Scientist: The target is a putative pre-16S rRNA nuclease, with this sequence: MRPRPCSILSLDVGRRRIGLAGCDALGISVTPLAALRRGRFDADLVVLQAHCCERSVQGLVVGLPLDAAGQPTAQAEHCQRYGLRLAAALDLPLAWVNEHSSTWAAGEQFGLKGDRSGRLDSAAAALLLEQWLAEGPELKPAQQTASRSGAGAGDGGS

The starting design is an 84-residue minibinder: HEKTVEEQWEEFQEQEREFVTPITQFLKDYKSDLAAARAEGKSPGEIAKLEALIAAINGMKERTLEKYAEYGRELIAEYERQRQ

Predicted complex (target, then binder):
């Protein structure tokens, strides 16, 4: 059963860039957004938070690059850590979407000379979001499964 | 919420326009990337992957326009019911 539509920011998390896309609150359209060139997490968070405020984002969708057998790749583990850290920092629920080759290459793109826009990354983020709108899964609160002794930032807060 | 069907219609049309303009530009830029890749002599495998991704985004655009058309038909049907 598809989740109720809401405004979502989707992320295709790469090593050097994050592809971004958003949808409207009616869940009808998906729009690729300018990709983010990754820097320090705190600086990246400022940019991502601005997108979330501007679009009244209610949740995050993050791609997981899986292999043909459906197993997480090393990149998928990085995406999981990043997505959980981000969802906690933004206080937003999160859903994971498997990146499948059935719609396009599984999140791996050939670099093109002169392509510094991140358009491939943001195209991937848009396709992930369209997939989520069609089938989910449901957004889940940013539970910190490893949080009992050292949630991401390791702060002294409760 | 208090939105009338007429207000929902105007809002939906604005949202459709706000989608069409940037996705059309995105696709135009991407097709330019493909043309550049061909001119540079990229491998057939690289060209095929780029073509497939352009087709996937264009398919998303077409599916989205279909969703807007369906939503518009639903609003028209609701308007007709309210008039009775």
């Amino acid at each position: 059963m598809r989740p109720r539509p809401c405004s979502i920011l989707s992320l295709d998390v790469g090593r050097r860039r994050i592809g971004l896309a958003g949808c409207d609150a009616l869940g009808i359209s998906v729009t690729p957004l300018a990709a983010l060139r990754r820097g320090r997490f705190d600086a990246d968070l400022v940019v991502l938070q601005a997108h979330c405020c501007e679009r009244s984002v209610q949740g995050l969708v993050v791609g997981l690059p899986l292999d043909a057998a459906g197993q997480p790749t090393a990149q998928a583990e990085h995406c999981q850590r990043y997505g959980l850290r981000l969802a906690a920092a933004l206080d937003l629920p999160l859903a994971w979407v498997n990146e499948h080759s059935s719609t396009w290459a599984a999140g791996e793109q050939f670099g093109l000379k002169g392509d510094r826009s991140g358009r491939l990354d943001s195209a991937a983020a848009a396709l992930l979001l369209e997939q989520w709108l069609a089938e989910g899964p449901e957004l889940k609160p940013a539970q910190q499964t490893a949080s009992r002794s050292g949630a991401g930032a390791g702060d002294g807060g409760s | 919420h208090e939105k009338t069907v007429e207000e929902q219609w105007e809002e939906f049309q604005e949202q459709e326009r706000e989608f069409v303009t940037p996705i059309t530009q995105f696709l135009k830029d991407y097709k330019s990337d493909l043309a550049a890749a061909r001119a540079e002599g990229k491998s057939p495998g690289e060209i095929a992957k780029l073509e497939a991704l352009i087709a996937a985004i264009n398919g998303m655009k077409e599916r989205t326009l279909e969703k807007y058309a369906e939503y518009g038909r639903e609003l028209i049907a609701e308007y007709e019911r309210q008039r009775q």

How does it sit?

Colleague: Two binder helices lie across the target's L26 to P32 stretch and its helix bearing R119 through E130. Every structure and outcome here is a computed prediction, not a laboratory measurement.

Scientist: Call the best design so far the template. Binder Y71 rests against target L26 and I28. Is Y to H at position 71 likely to harm binding?

Colleague: No, it is predicted to be neutral, so the template stays. Histidine finds no lasting partner, while binder K67 reaches target I28. The tyrosine's packing seems dispensable.

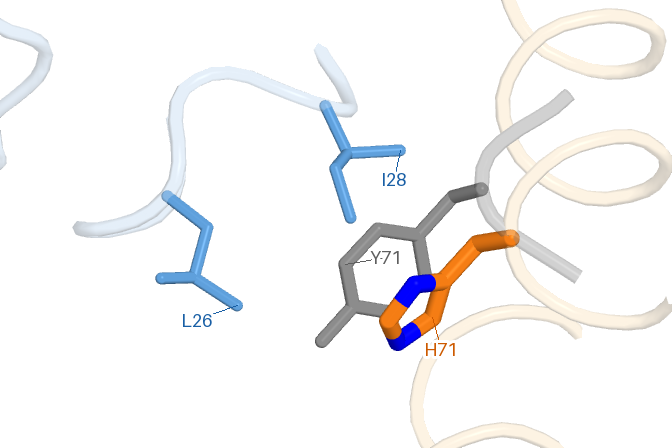
Y to H at position 71, with the old side chain gray, the new one orange, and target L26 and I28 blue. Here and below, any dashes link polar atoms that lie close in one sampled model; the description keeps to bonds found in a majority of the models.

Scientist: Binder D29 touches target R119. Does D to E at position 29 make a weaker or stronger partner?

Colleague: Apparently neither, as modelled, and D29 stays. Glutamate meets the same arginine, so the extra length seems to add little.

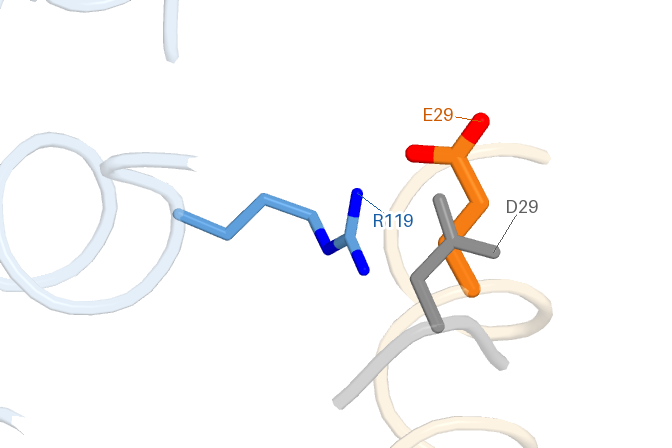
D to E at position 29, beside target R119.

Scientist: Binder L53, in the second helix, leans on target W104. With L to G at position 53, is binding stronger or weaker than the template's?

Colleague: Far stronger in the prediction, making this the new template. Glycine has no steady contact itself, but binder D33 gains a hydrogen bond to target S117 and packing against R119. Glycine usually costs helix stability, so perhaps removing leucine relieves crowding enough to outweigh that.

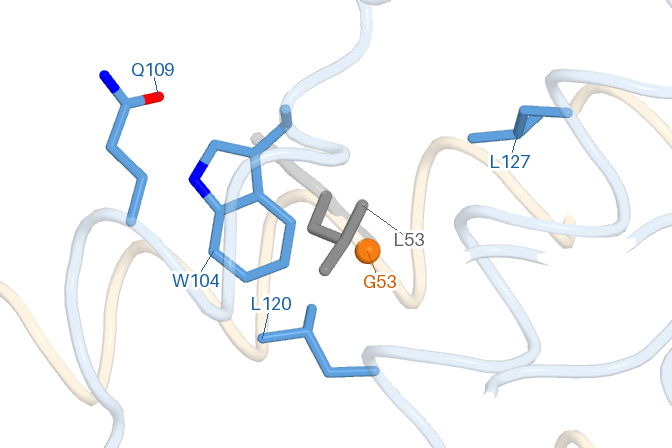
L to G at position 53, with target W104, Q109, L120 and L127.

Scientist: Binder R63 forms a salt bridge with target E130. Does binding get worse or better with R to E at position 63?

Colleague: Worse, the prediction suggests. The change puts two negative charges close together, probably replacing attraction with repulsion.

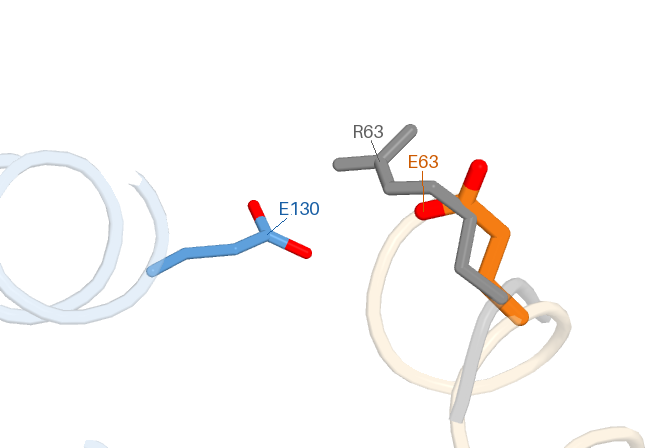
R to E at position 63, beside target E130.

Scientist: What about the same bridging arginine going from R to N at position 63? What is that likely to do to binding?

Colleague: It is expected to diminish it, so R63 stays. Asparagine makes no sustained contact. Since a neutral residue also loses ground, the salt bridge itself appears useful.

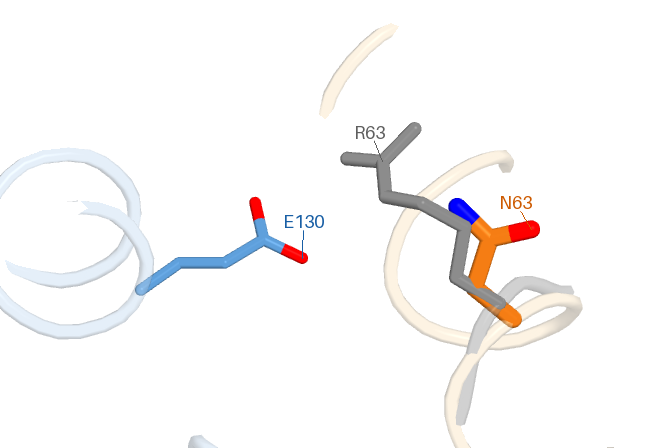
R to N at position 63, beside target E130.

Scientist: Next come K to H at position 42, I to F at position 57, and M to Y at position 60. The loop lysine grazes target G114, the isoleucine meets target A123 and L127, and the methionine meets target V30, A126 and E130. Is complex formation favored or disfavored?

Colleague: Strongly disfavored, as computed, and none is kept. Histidine has no stable contact. The other two rings meet target F110, and the tyrosine hydrogen-bonds to target E130 and the V30 backbone. But the binder shifts, losing first-helix contacts with target R119, L120 and S122. Added bulk may displace it, though no single change can be blamed.

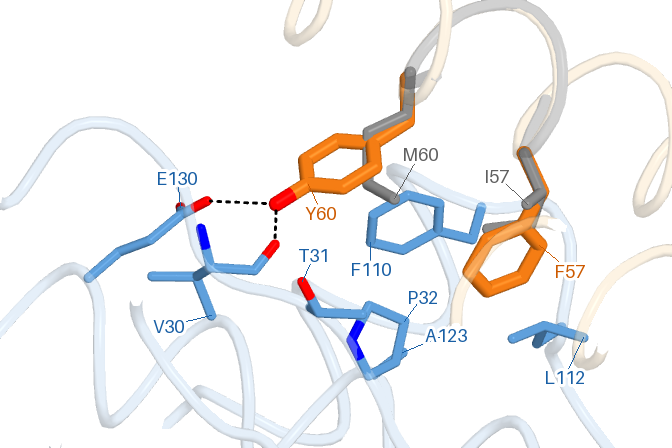
M to Y at position 60 and I to F at position 57, with the old binder overlaid on the new pose near target V30, F110, A123 and E130.

Scientist: Consider F to S at position 12, Q to Y at position 15, and N to E at position 58. Only the glutamine reaches the target, brushing its L26. Is this likely to harm binding?

Colleague: No, it is predicted to help, and all three enter the template. Binder Y15 lies against target D24 and L26, the serine skims that leucine, and the glutamate has no steady partner. Binder F19 also regains target V30. The tyrosine's broad ring plausibly helps, but its effect is not isolated.

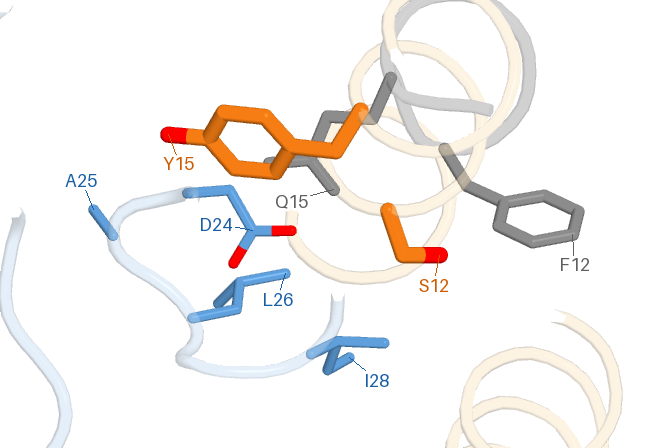
Q to Y at position 15 and F to S at position 12, with target D24, A25, L26 and I28.

Scientist: Now take D to E at position 33, L to V at position 50, and Y to N at position 68. The aspartate pairs with target R119, and the leucine touches target L112. The tyrosine hydrogen-bonds to target D24 and S29 while covering I28. A weaker or stronger partner?

Colleague: Weaker, it appears from the prediction, so the template holds. Glutamate keeps the salt bridge and bonds to target S117, but approaches negatively charged target D115. Valine loses its contact, and asparagine only grazes target I28. Lost packing and hydrogen bonds may together explain it.

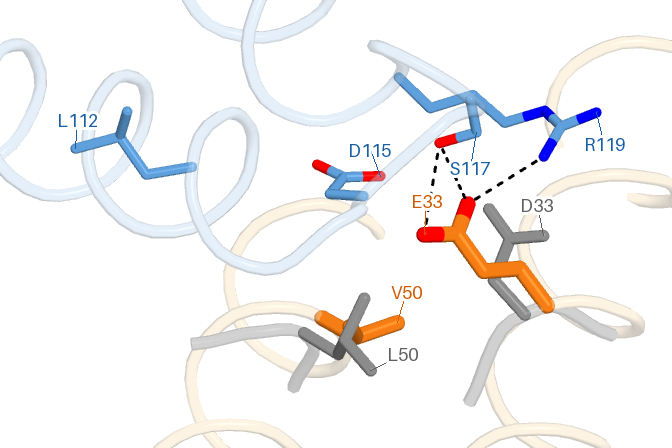
D to E at position 33 and L to V at position 50, with target L112, D115, S117 and R119.

Scientist: Another variant has F to Y at position 26, D to I at position 33, and Y to A at position 68. The phenylalanine sits against target P32, R119 and S122, and the other two have the template contacts just described. Stronger or weaker?

Colleague: Predicted to be far weaker, and it is dropped. The binder cannot be placed reliably, so contacts offer no explanation. Removing both a salt bridge and the tyrosine's hydrogen bonds could contribute.

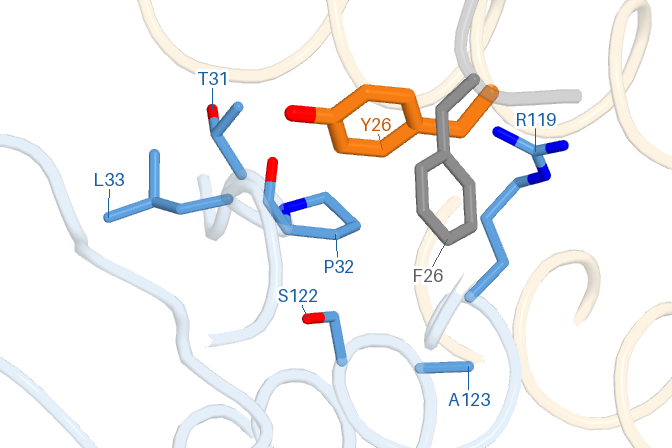
F to Y at position 26, overlaid on the earlier pose near target P32, R119, S122 and A123.

Scientist: What about S to A at position 12, Y to L at position 30, and E to P at position 62? The serine brushes target L26, the tyrosine contacts target R119 and L120, and the glutamate has no regular partner. Does binding get worse or better?

Colleague: Much worse, by prediction, so the template stands. Again there is no trustworthy placement. Proline lacks the backbone hydrogen a helix needs, making it a suspect in the second helix.

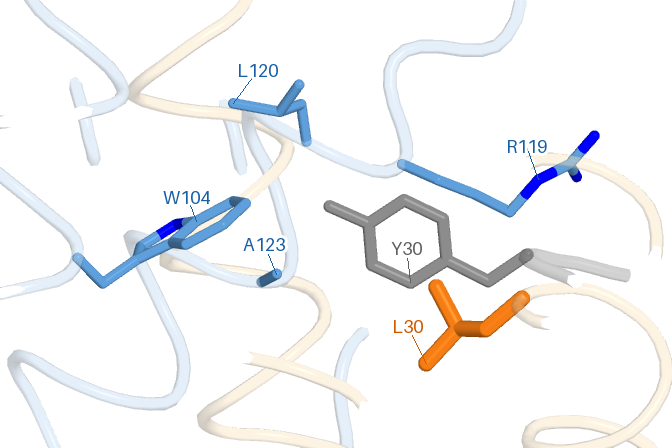
Y to L at position 30, overlaid on the earlier pose near target W104, R119, L120 and A123.

Scientist: Then S to D at position 12, F to R at position 19, and R to E at position 63. The originals respectively skim target L26, cover target S29 and V30, and pair with target E130. What is the likely effect on binding?

Colleague: A large predicted loss, so none carries forward. Aspartate has no steady contact, the new arginine only brushes target D24, S29 and T31, and binder I23 leaves target P32. Glutamate again faces target E130, so poorer packing probably compounds repulsion.

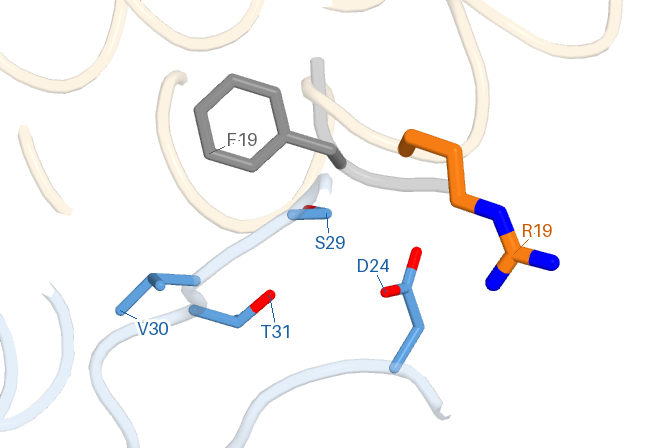
F to R at position 19, with target D24, S29, V30 and T31.

Scientist: Binder F26 touches target P32, R119 and S122. Does F to I at position 26 alone favor or disfavor the complex?

Colleague: It is computed to disfavor it heavily, so F26 stays. Isoleucine retains only target P32. It is hydrophobic too, but seemingly lacks the reach to span the target's strand and helix.

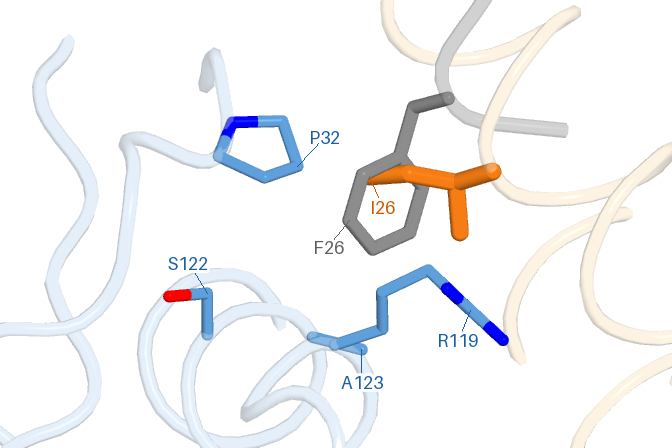
F to I at position 26, with target P32, R119, S122 and A123.

Scientist: Binder Y30 rests on target R119 and L120. Is Y to L at position 30, by itself, likely to be harmful?

Colleague: No, it is predicted to be beneficial, and joins the template. Leucine keeps target R119, while binder L50 picks up target L120. A smaller side chain may let neighbors settle in. This also strengthens suspicion of the earlier proline.

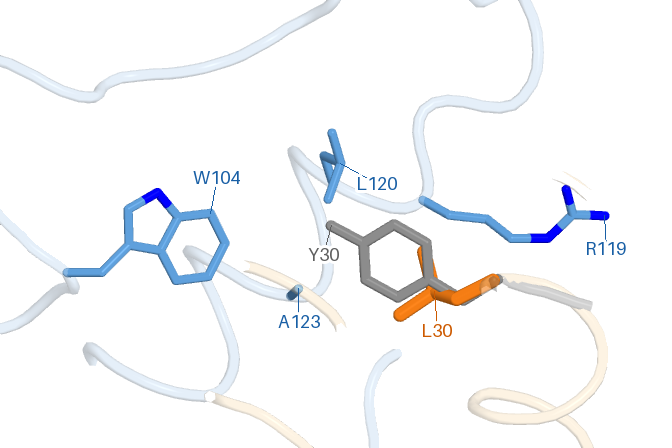
Y to L at position 30, with target W104, R119, L120 and A123.

Scientist: Binder D33 bridges to target R119 but lies near target D115. Does D to N at position 33 give a weaker or stronger partner?

Colleague: Apparently neither, in the prediction, so D33 remains. Asparagine hydrogen-bonds to target R119. Relief from repulsion may offset the lost salt bridge.

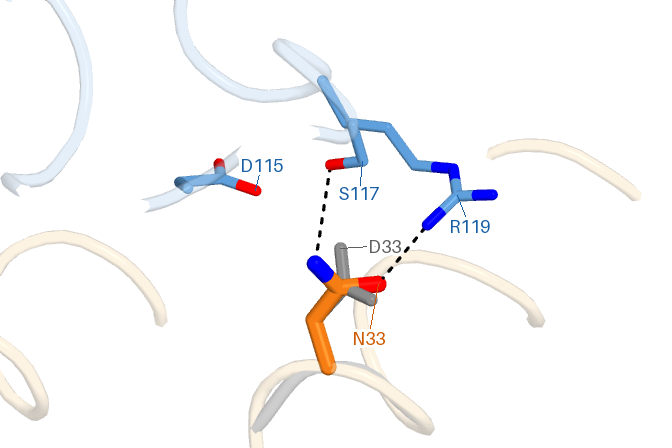
D to N at position 33, with target D115, S117 and R119.

Scientist: Binder I23 nestles against target P32. With I to Y at position 23, is the variant stronger or weaker than the template?

Colleague: Far weaker, as modelled. Tyrosine hydrogen-bonds to the target's V30 backbone, but binder F19 loses target V30 and binder F26 loses target A123. The larger ring probably disturbs its neighbors' packing.

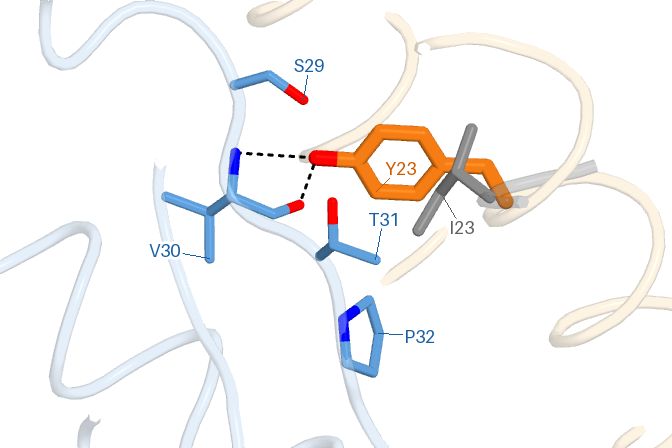
I to Y at position 23, with target S29, V30, T31 and P32.

Scientist: Which design comes out best overall?

Colleague: The template carrying S12, Y15, L30, G53 and E58. It is predicted to bind far better than the start, with a confidently modelled interface: HEKTVEEQWEESQEYEREFVTPITQFLKDLKSDLAAARAEGKSPGEIAKLEAGIAAIEGMKERTLEKYAEYGRELIAEYERQRQ

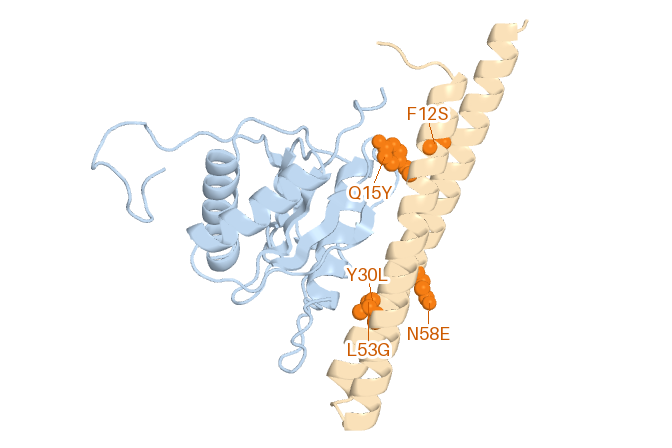
The final complex, with the target pale blue, the binder pale orange, and side chains that differ from the start as orange spheres.

Scientist: So what does this target want from a binder?

Colleague: The predictions favor well-fitted hydrophobic packing along the target's S29 to P32 stretch, especially binder I23 and the F26 ring, and probably F19. They favor a positive residue at binder position 63 opposite target E130, and less bulk at binder positions 53 and 30, with glycine and leucine. Tyrosines at binder positions 15 and 68 look useful near target D24, though that evidence comes from combined changes. Binder positions 29, 33 and 71 tolerate the modest single changes tried.

They argue against negative charge facing target E130, probably against proline within a helix, and against large rings at binder position 23 or at 57 and 60 together, even when those rings add hydrogen bonds.